The target is the EH domain of the actin cytoskeleton-regulatory complex protein pan1 from Aspergillus fumigatus: DQAKFEQLFKSAVGDSQTMDGEKAKELLLRSRLPGSELSKIWVLSDTTKSGQLFFPEFALAMYLCNLRITGRELPSTLPDKIKNEVSGM

The starting design is an 83-residue helical minibinder: SSEEKFKKALDKLLELPDEVLEMFALASIYIYKEMLRANGKLSEKTFELFKTDFELFILAFEKKGLKEAAEEVKKAYNEEFNN

The two are predicted to dock like this:
């Protein structure tokens, strides 16, 4: 499962190991969420504040999109343990 | 109602392109496992949230005719919630 998701991510970013902001926005727009929602999701997901998403941050962004699509609220902040796992390589 | 909210969520997922829905499901499985690994356990609310999401993904994939994707989520669902 994780290997399949990593392969899907790599096919989207190629050889860079990260997804730049423009490519990430393009993929997130396919969720059909309004831009204001996507901006909030980006801020929560970009835990390194690098302007790029590493694989764990991309997975987090997609999960947060699912929450909004299904009518749930976004967390105001990430729990510290999730934040450490996503960002703390 | 909770039944009405479930149906609305299902309808929204069915509107997504197939590959986007597949990414949502895989990402949700990944995030669930990372939260469980990092915290040891989940609150009842968070646990039920994921359980509901997996059920939604399964139904959505089935309605879209994406049998293999539905089976993948069913596998994760059974591993995490039924055994």
């Amino acid at each position: 499962d994780q290997a399949k998701f990593e392969q899907l991510f790599k096919s989207a970013v190629g050889d860079s190991q990260t997804m730049d902001g423009e490519k990430a926005k393009e993929l997130l727009l396919r969720s059909r969420l309004p831009g204001s929602e996507l901006s909030k999701i980006w801020v929560l997901s970009d835990t390194t504040k690098s302007g790029q998403l590493f694989f764990p941050e991309f997975a987090l962004a997609m999960y947060l999109c699912n929450l909004r699509i299904t009518g749930r609220e976004l967390p105001s902040t990430l729990p510290d343990k999730i934040k450490n796992e996503v960002s703390g390589m | 109602s909770s039944e009405e909210k479930f149906k609305k969520a299902l309808d929204k997922l069915l509107e997504l392109p197939d590959e986007v829905l597949e990414m949502f499901a895989l990402a949700s499985i990944y995030i669930y496992k990372e939260m469980l690994r990092a915290n040891g356990k989940l609150s009842e609310k968070t646990f039920e949230l994921f359980k509901t999401d997996f059920e939604l993904f399964i139904l959505a994939f089935e309605k879209k005719g994406l049998k293999e994707a539905a089976e993948e989520v069913k596998k994760a669902y059974n591993e995490e919630f039924n055994n």

The site on the target is a largely hydrophobic surface including Phe5, Phe55, Ala59, Met62 and Tyr63, bordered by charged residues such as Arg30, Arg72 and Glu85. The binder's second helix makes most of the contacts. Every structure and effect here is computed, not measured, and comes from comparing predicted complexes. Each step modifies the current lead, the best design so far, and is judged against it.

What does K12I do in the binder's first helix? Predicted affinity decreases. Isoleucine rests against target Ile69, which the lysine only grazed. That looks like a sensible hydrophobic match, so the local contact does not explain the loss.

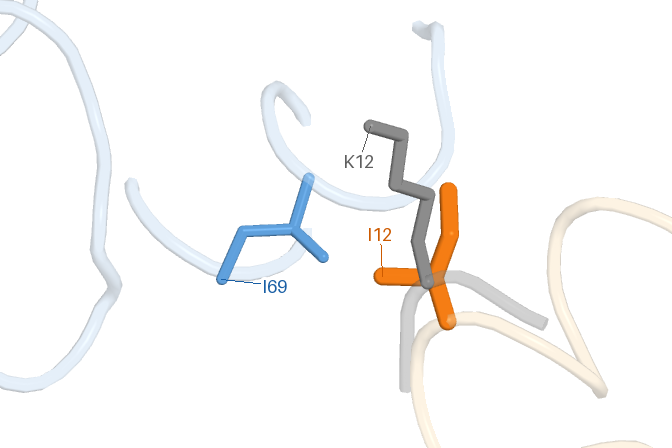
K12I beside target Ile69, with the old side chain in gray, the new one in orange and the target in blue. These views use one predicted model apiece and draw its polar contacts as dashes; the description keeps to bonds found in a majority of the models.

How does Y30Q, in the second helix, fare? It is predicted to weaken binding. The tyrosine lies across target Gln2, Phe55 and Ala59, whereas glutamine keeps only Gln2. A smaller, polar side chain probably covers this nonpolar patch less well.

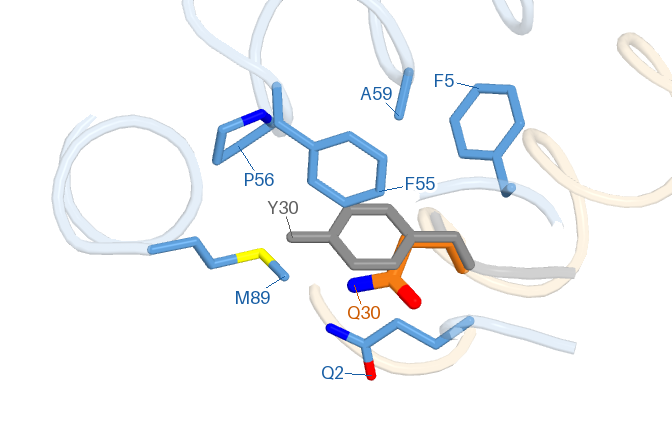
Y30Q with target Gln2, Phe55 and Ala59.

What about V20D+Y30N, both in that helix? The pair is predicted to be neutral. Binder Asn30 trades the ring's contacts for target Phe5, while Asp20 adds a salt bridge to valine's contact with target Arg30. The charge pairing may offset the missing ring.

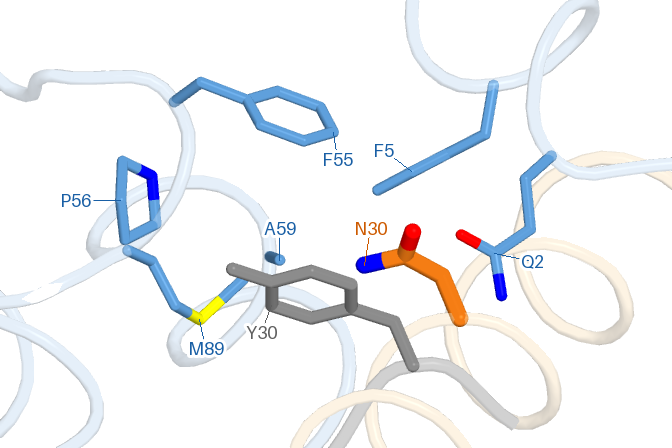
Y30N with target Phe5, Phe55 and Ala59.

What follows from P17Q+R37H? Predicted affinity increases slightly, and this becomes the current lead. In the binder's first loop, Gln17 hydrogen-bonds to target Arg30, which proline hardly reached. His37 gives up arginine's salt bridge to target Glu85, so the loop is the likelier source of the gain, though neither substitution is tested alone.

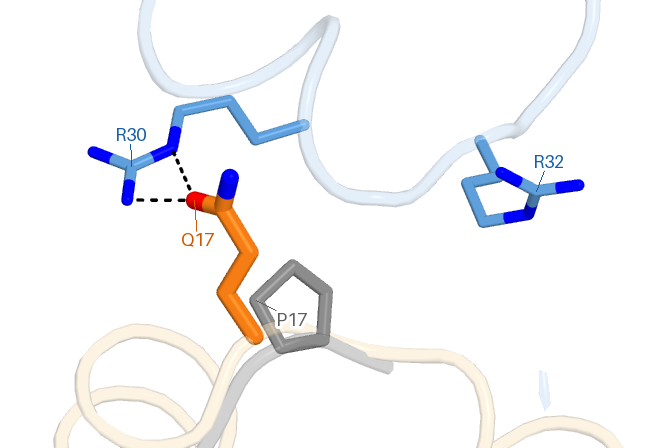
P17Q near target Arg30 and Arg32.

How does the middle of the second helix take F24S+A27F? Predicted affinity decreases sharply, and no reliable complex emerges. In the lead, binder Phe24 sits among target Met62, Cys65, Asn66 and Ile69, and binder Ala27 meets target Phe5 and Ala59. A ring may not fit where the alanine was, though the serine could also contribute.

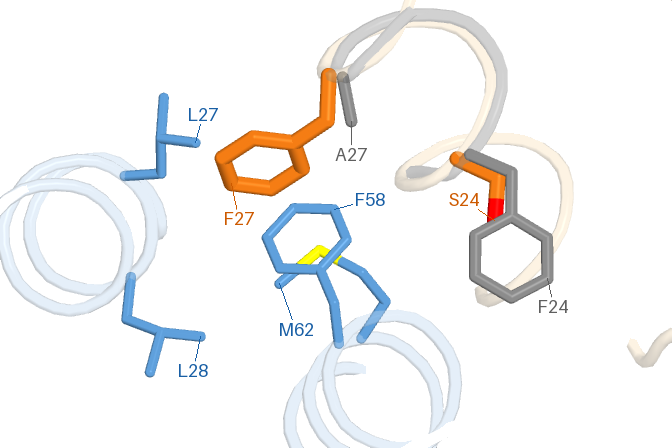
F24S+A27F with target Leu27, Leu28, Phe58 and Met62, the earlier binder overlaid on the new pose.

And F24N+L56I? Predicted affinity is essentially unchanged. Binder Asn24 only skims the surface that phenylalanine covered, and position 56, in the third helix, has little contact before or after. The ring at 24 appears less essential than its contacts suggest.

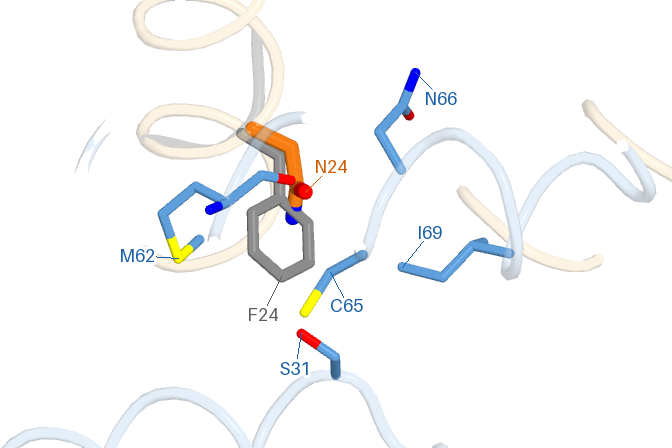
F24N facing target Met62, Cys65, Asn66 and Ile69.

What happens with A27G+Y30F+E34L, along one face of the second helix? This step is predicted to strengthen binding, and all three are kept. Gly27 largely withdraws from the target, while Phe30 retains target Phe55 and Ala59 and adds Pro56 and Met89. Leu34 lies against target Glu85, where glutamate had placed a like charge. Relief of that repulsion plausibly helps, but the credit cannot be divided.

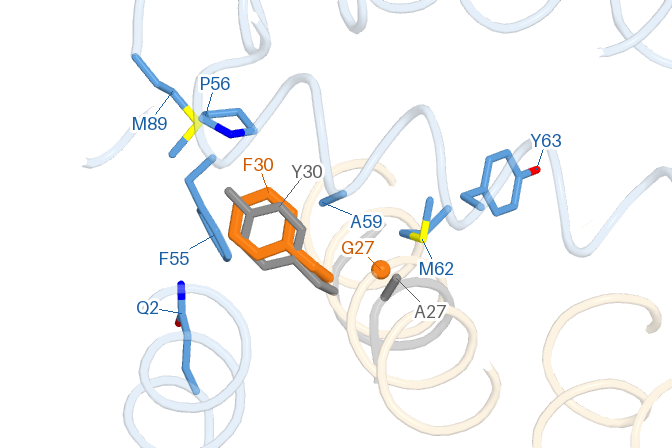
A27G and Y30F with target Phe55, Pro56, Ala59, Met62 and Met89.

Where does F24V+L26F+L49E take the design? It is predicted to be strongly deleterious. The original residues touch the target around Met62, at Phe5 and at Arg72, respectively. The variant's placement is too uncertain to show which substitution is responsible.

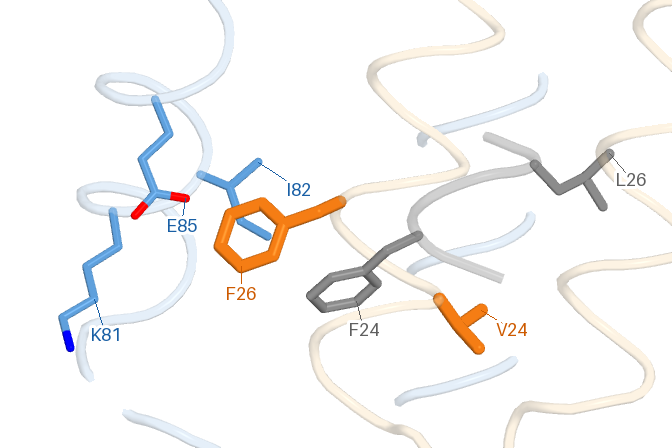
F24V and L26F with target Lys81, Ile82 and Glu85, the earlier binder overlaid on the new pose.

What does L26Y do alone? It is predicted to be slightly beneficial and joins the lead. Tyrosine keeps leucine's contact with target Phe5 and extends to Asp1. A ring with a polar tip may suit this boundary between nonpolar and charged surface.

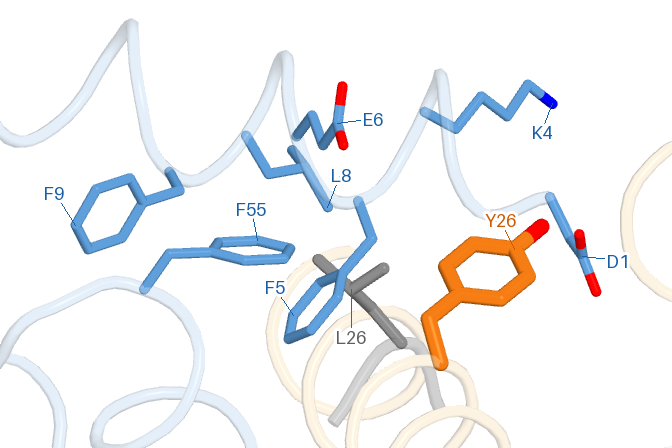
L26Y with target Asp1, Lys4, Phe5 and Leu8.

How about Y26W+E68Y? Predicted affinity decreases steeply, leaving no dependable binding geometry. The step replaces both the tyrosine on target Phe5 and a fourth-helix glutamate paired with target Lys4. Tryptophan's bulk or the missing salt bridge could be the cause.

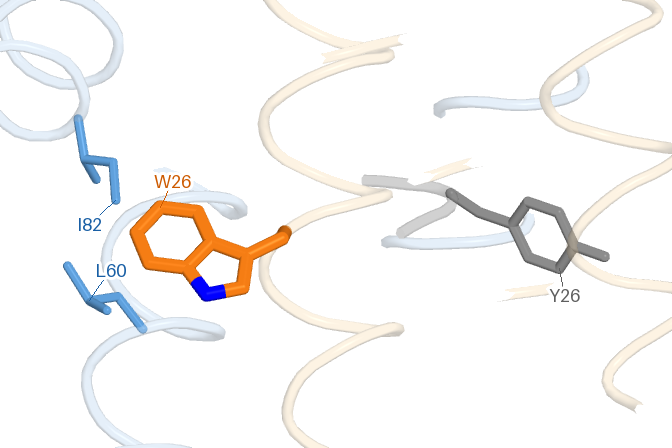
Y26W with target Leu60 and Ile82, the earlier binder overlaid on the new pose.

What is the effect of F24L? It is predicted to be neutral, so the lead keeps Phe24. Leucine holds target Met62, Cys65 and Asn66 and exchanges Ser31 for Ile69, suggesting that an aliphatic side chain serves about as well as a ring.

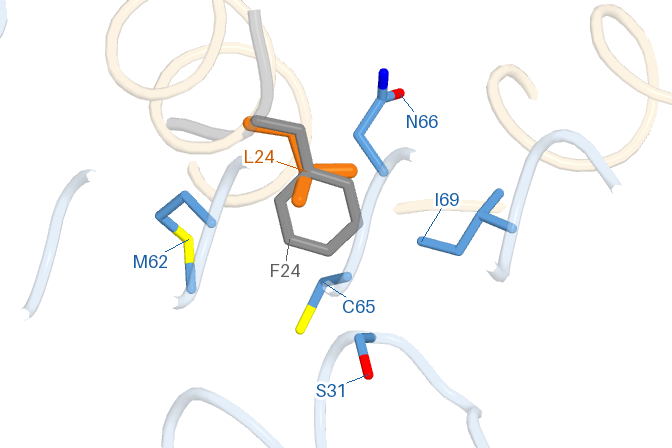
F24L among target Ser31, Met62, Cys65, Asn66 and Ile69.

What if neighboring turns swap residues, as in V20F+F24V? Predicted affinity increases greatly, giving a new lead. Where valine reached only target Arg30, binder Phe20 also engages target Leu27, Ser31 and Met62. Binder Val24 keeps just target Asn66. The new ring takes over some of the old ring's surface, and the smaller residue at 24 may make room for it.

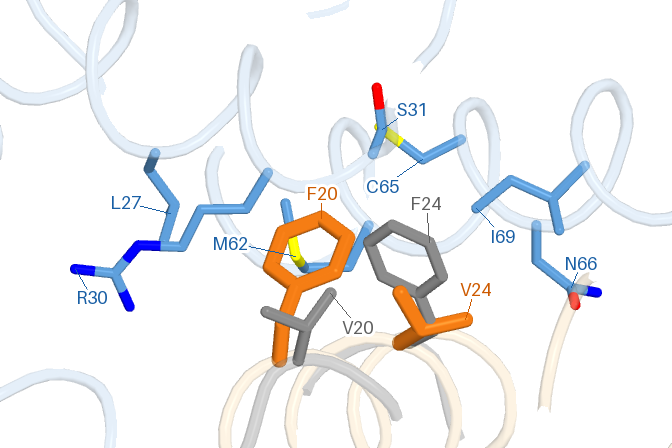
V20F+F24V with target Leu27, Arg30, Ser31, Met62 and Asn66.

What comes of F30Y+N39Y? The pair is predicted to strengthen binding slightly and is carried forward. Binder Tyr30 keeps the phenylalanine's contacts except target Met89. At the far end of the second helix, Tyr39 settles against target Lys81 and Ile82, which asparagine scarcely met, and that added coverage may explain the gain.

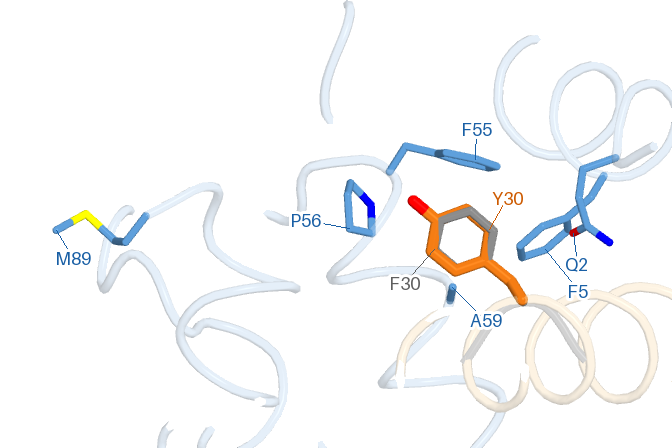
F30Y with target Gln2, Phe5, Phe55, Pro56, Ala59 and Met89.

How does nearby H37N compare? Predicted affinity stays about level, and His37 remains. Histidine only brushes target Glu85 and asparagine finds no lasting partner, so little seems to be at stake between them.

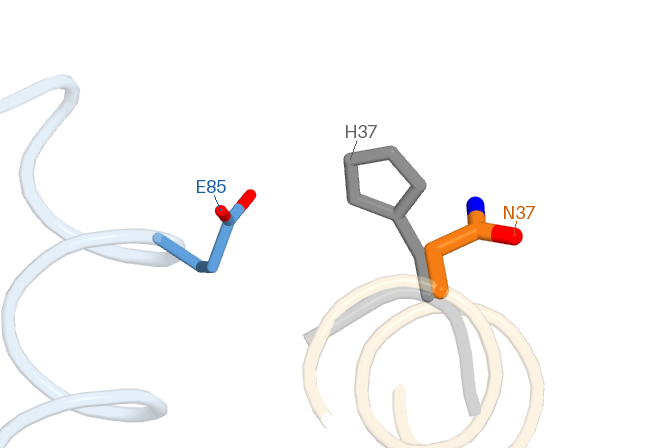
H37N near target Glu85.

What does K12V+F20Y+L49Y do across three helices? It is predicted to be deleterious. Val12 and Tyr49 make firmer contact with target Ile69 and Arg72, and Tyr20 keeps the ring's contacts while hydrogen-bonding to the backbone of target Leu27. However, binder Glu19 loses its salt bridge to target Arg30. Burying a hydroxyl may be costly, and the result also echoes K12I.

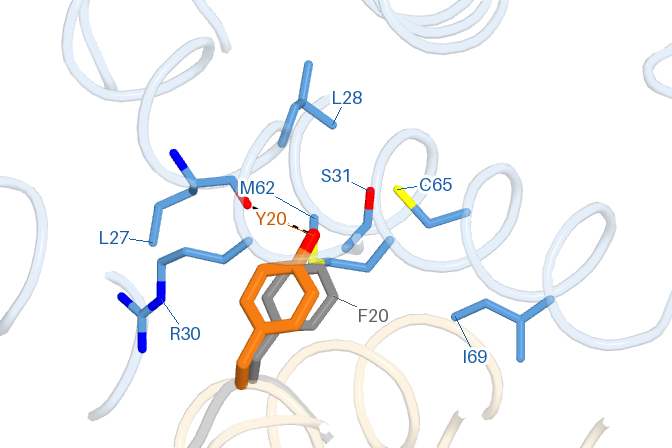
F20Y with target Leu27, Arg30, Ser31 and Met62.

And G27A+F57Y? Predicted affinity decreases. Alanine touches target Phe5, Ala59 and Met62, where glycine made little contact, and third-helix Tyr57 hydrogen-bonds to target Asn66, which phenylalanine simply leaned on. These contacts offer no clear reason for the decline.

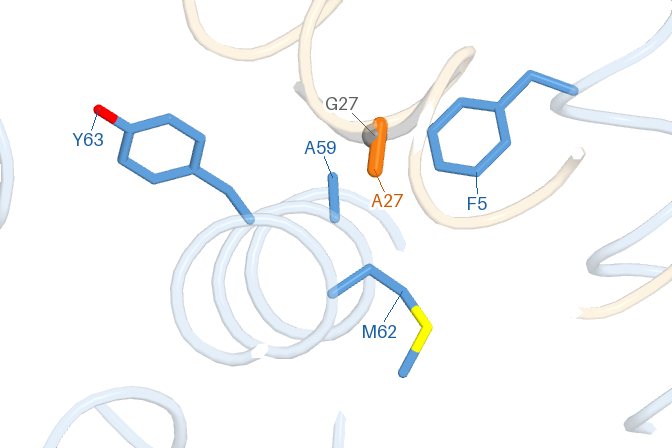
G27A facing target Phe5, Ala59, Met62 and Tyr63.

How does S28Y+Y39K play out in the second helix? It is predicted to weaken binding. Tyr28 reaches target Tyr63 and Asn66 more fully than serine, but Lys39 keeps only target Ile82 and loses Lys81. Placing one lysine near another may be unfavorable.

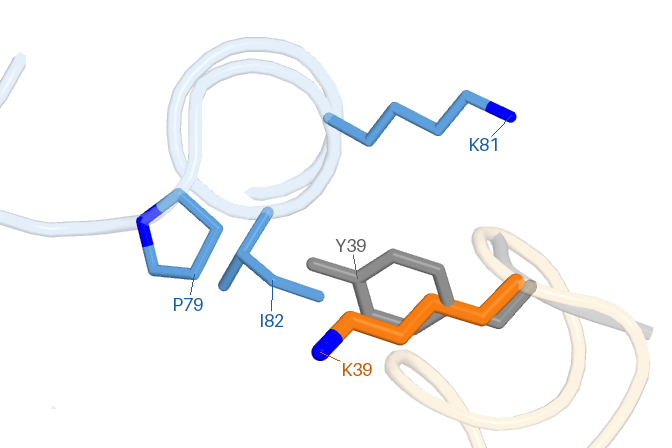
Y39K with target Pro79, Lys81 and Ile82.

What about V24Q+Y30F? Predicted affinity decreases sharply. Gln24 extends valine's contact with target Asn66 to Met62 and hydrogen-bonds to the target backbone. Phe30 loses target Gln2 and Phe5 but gains Met89. Since earlier leads carried Phe30, suspicion falls on the glutamine, whose polar amide may fit poorly beside binder Phe20.

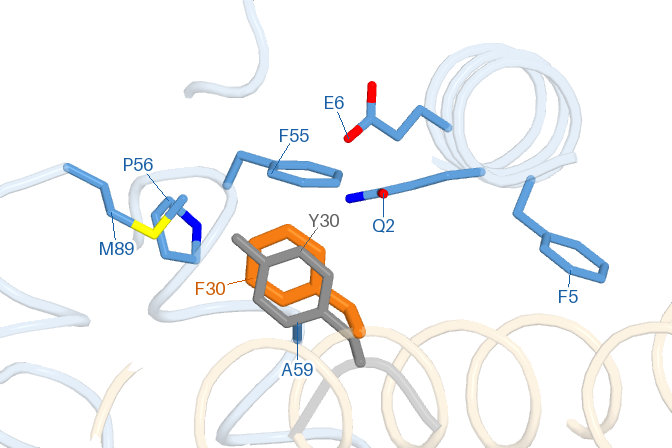
Y30F with target Gln2, Phe5, Phe55 and Met89.

The best design overall carries P17Q+V20F+F24V+L26Y+A27G+E34L+R37H+N39Y, with a confidently modelled interface and far higher predicted affinity than the start: SSEEKFKKALDKLLELQDEFLEMVAYGSIYIYKLMLHAYGKLSEKTFELFKTDFELFILAFEKKGLKEAAEEVKKAYNEEFNN

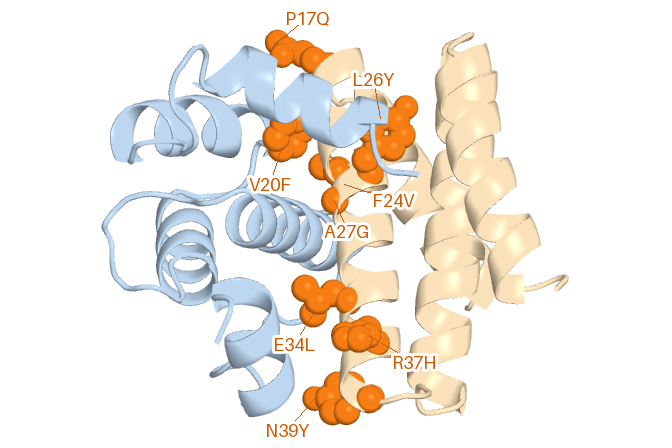
The whole final complex, with the target in pale blue, the binder in pale orange and side chains that differ from the start as orange spheres.

Against this target, the predictions favor a long, mostly hydrophobic face on the binder's second helix. The largest gain pairs phenylalanine at 20, against target Leu27 and Met62, with a compact valine at 24. Tyrosine at 26 and an aromatic ring at 30 cover the area around target Phe5 and Phe55, while leucine at 34 and tyrosine at 39 reach the region of target Ile82. Binder Met23 and Ile31 fill out this face, and Glu19 and Asp53 form salt bridges with target Arg30 and Arg72, though these four are never varied.

The predictions disfavor isoleucine at binder position 12 and glutamine at 30. Less certainly, because the substitutions come in groups, they argue for keeping 27 tiny and for avoiding tyrosine at 20, glutamine at 24, tryptophan at 26, and like charges opposite target Lys81 and Glu85. An extra contact or hydrogen bond does not by itself mean higher predicted affinity.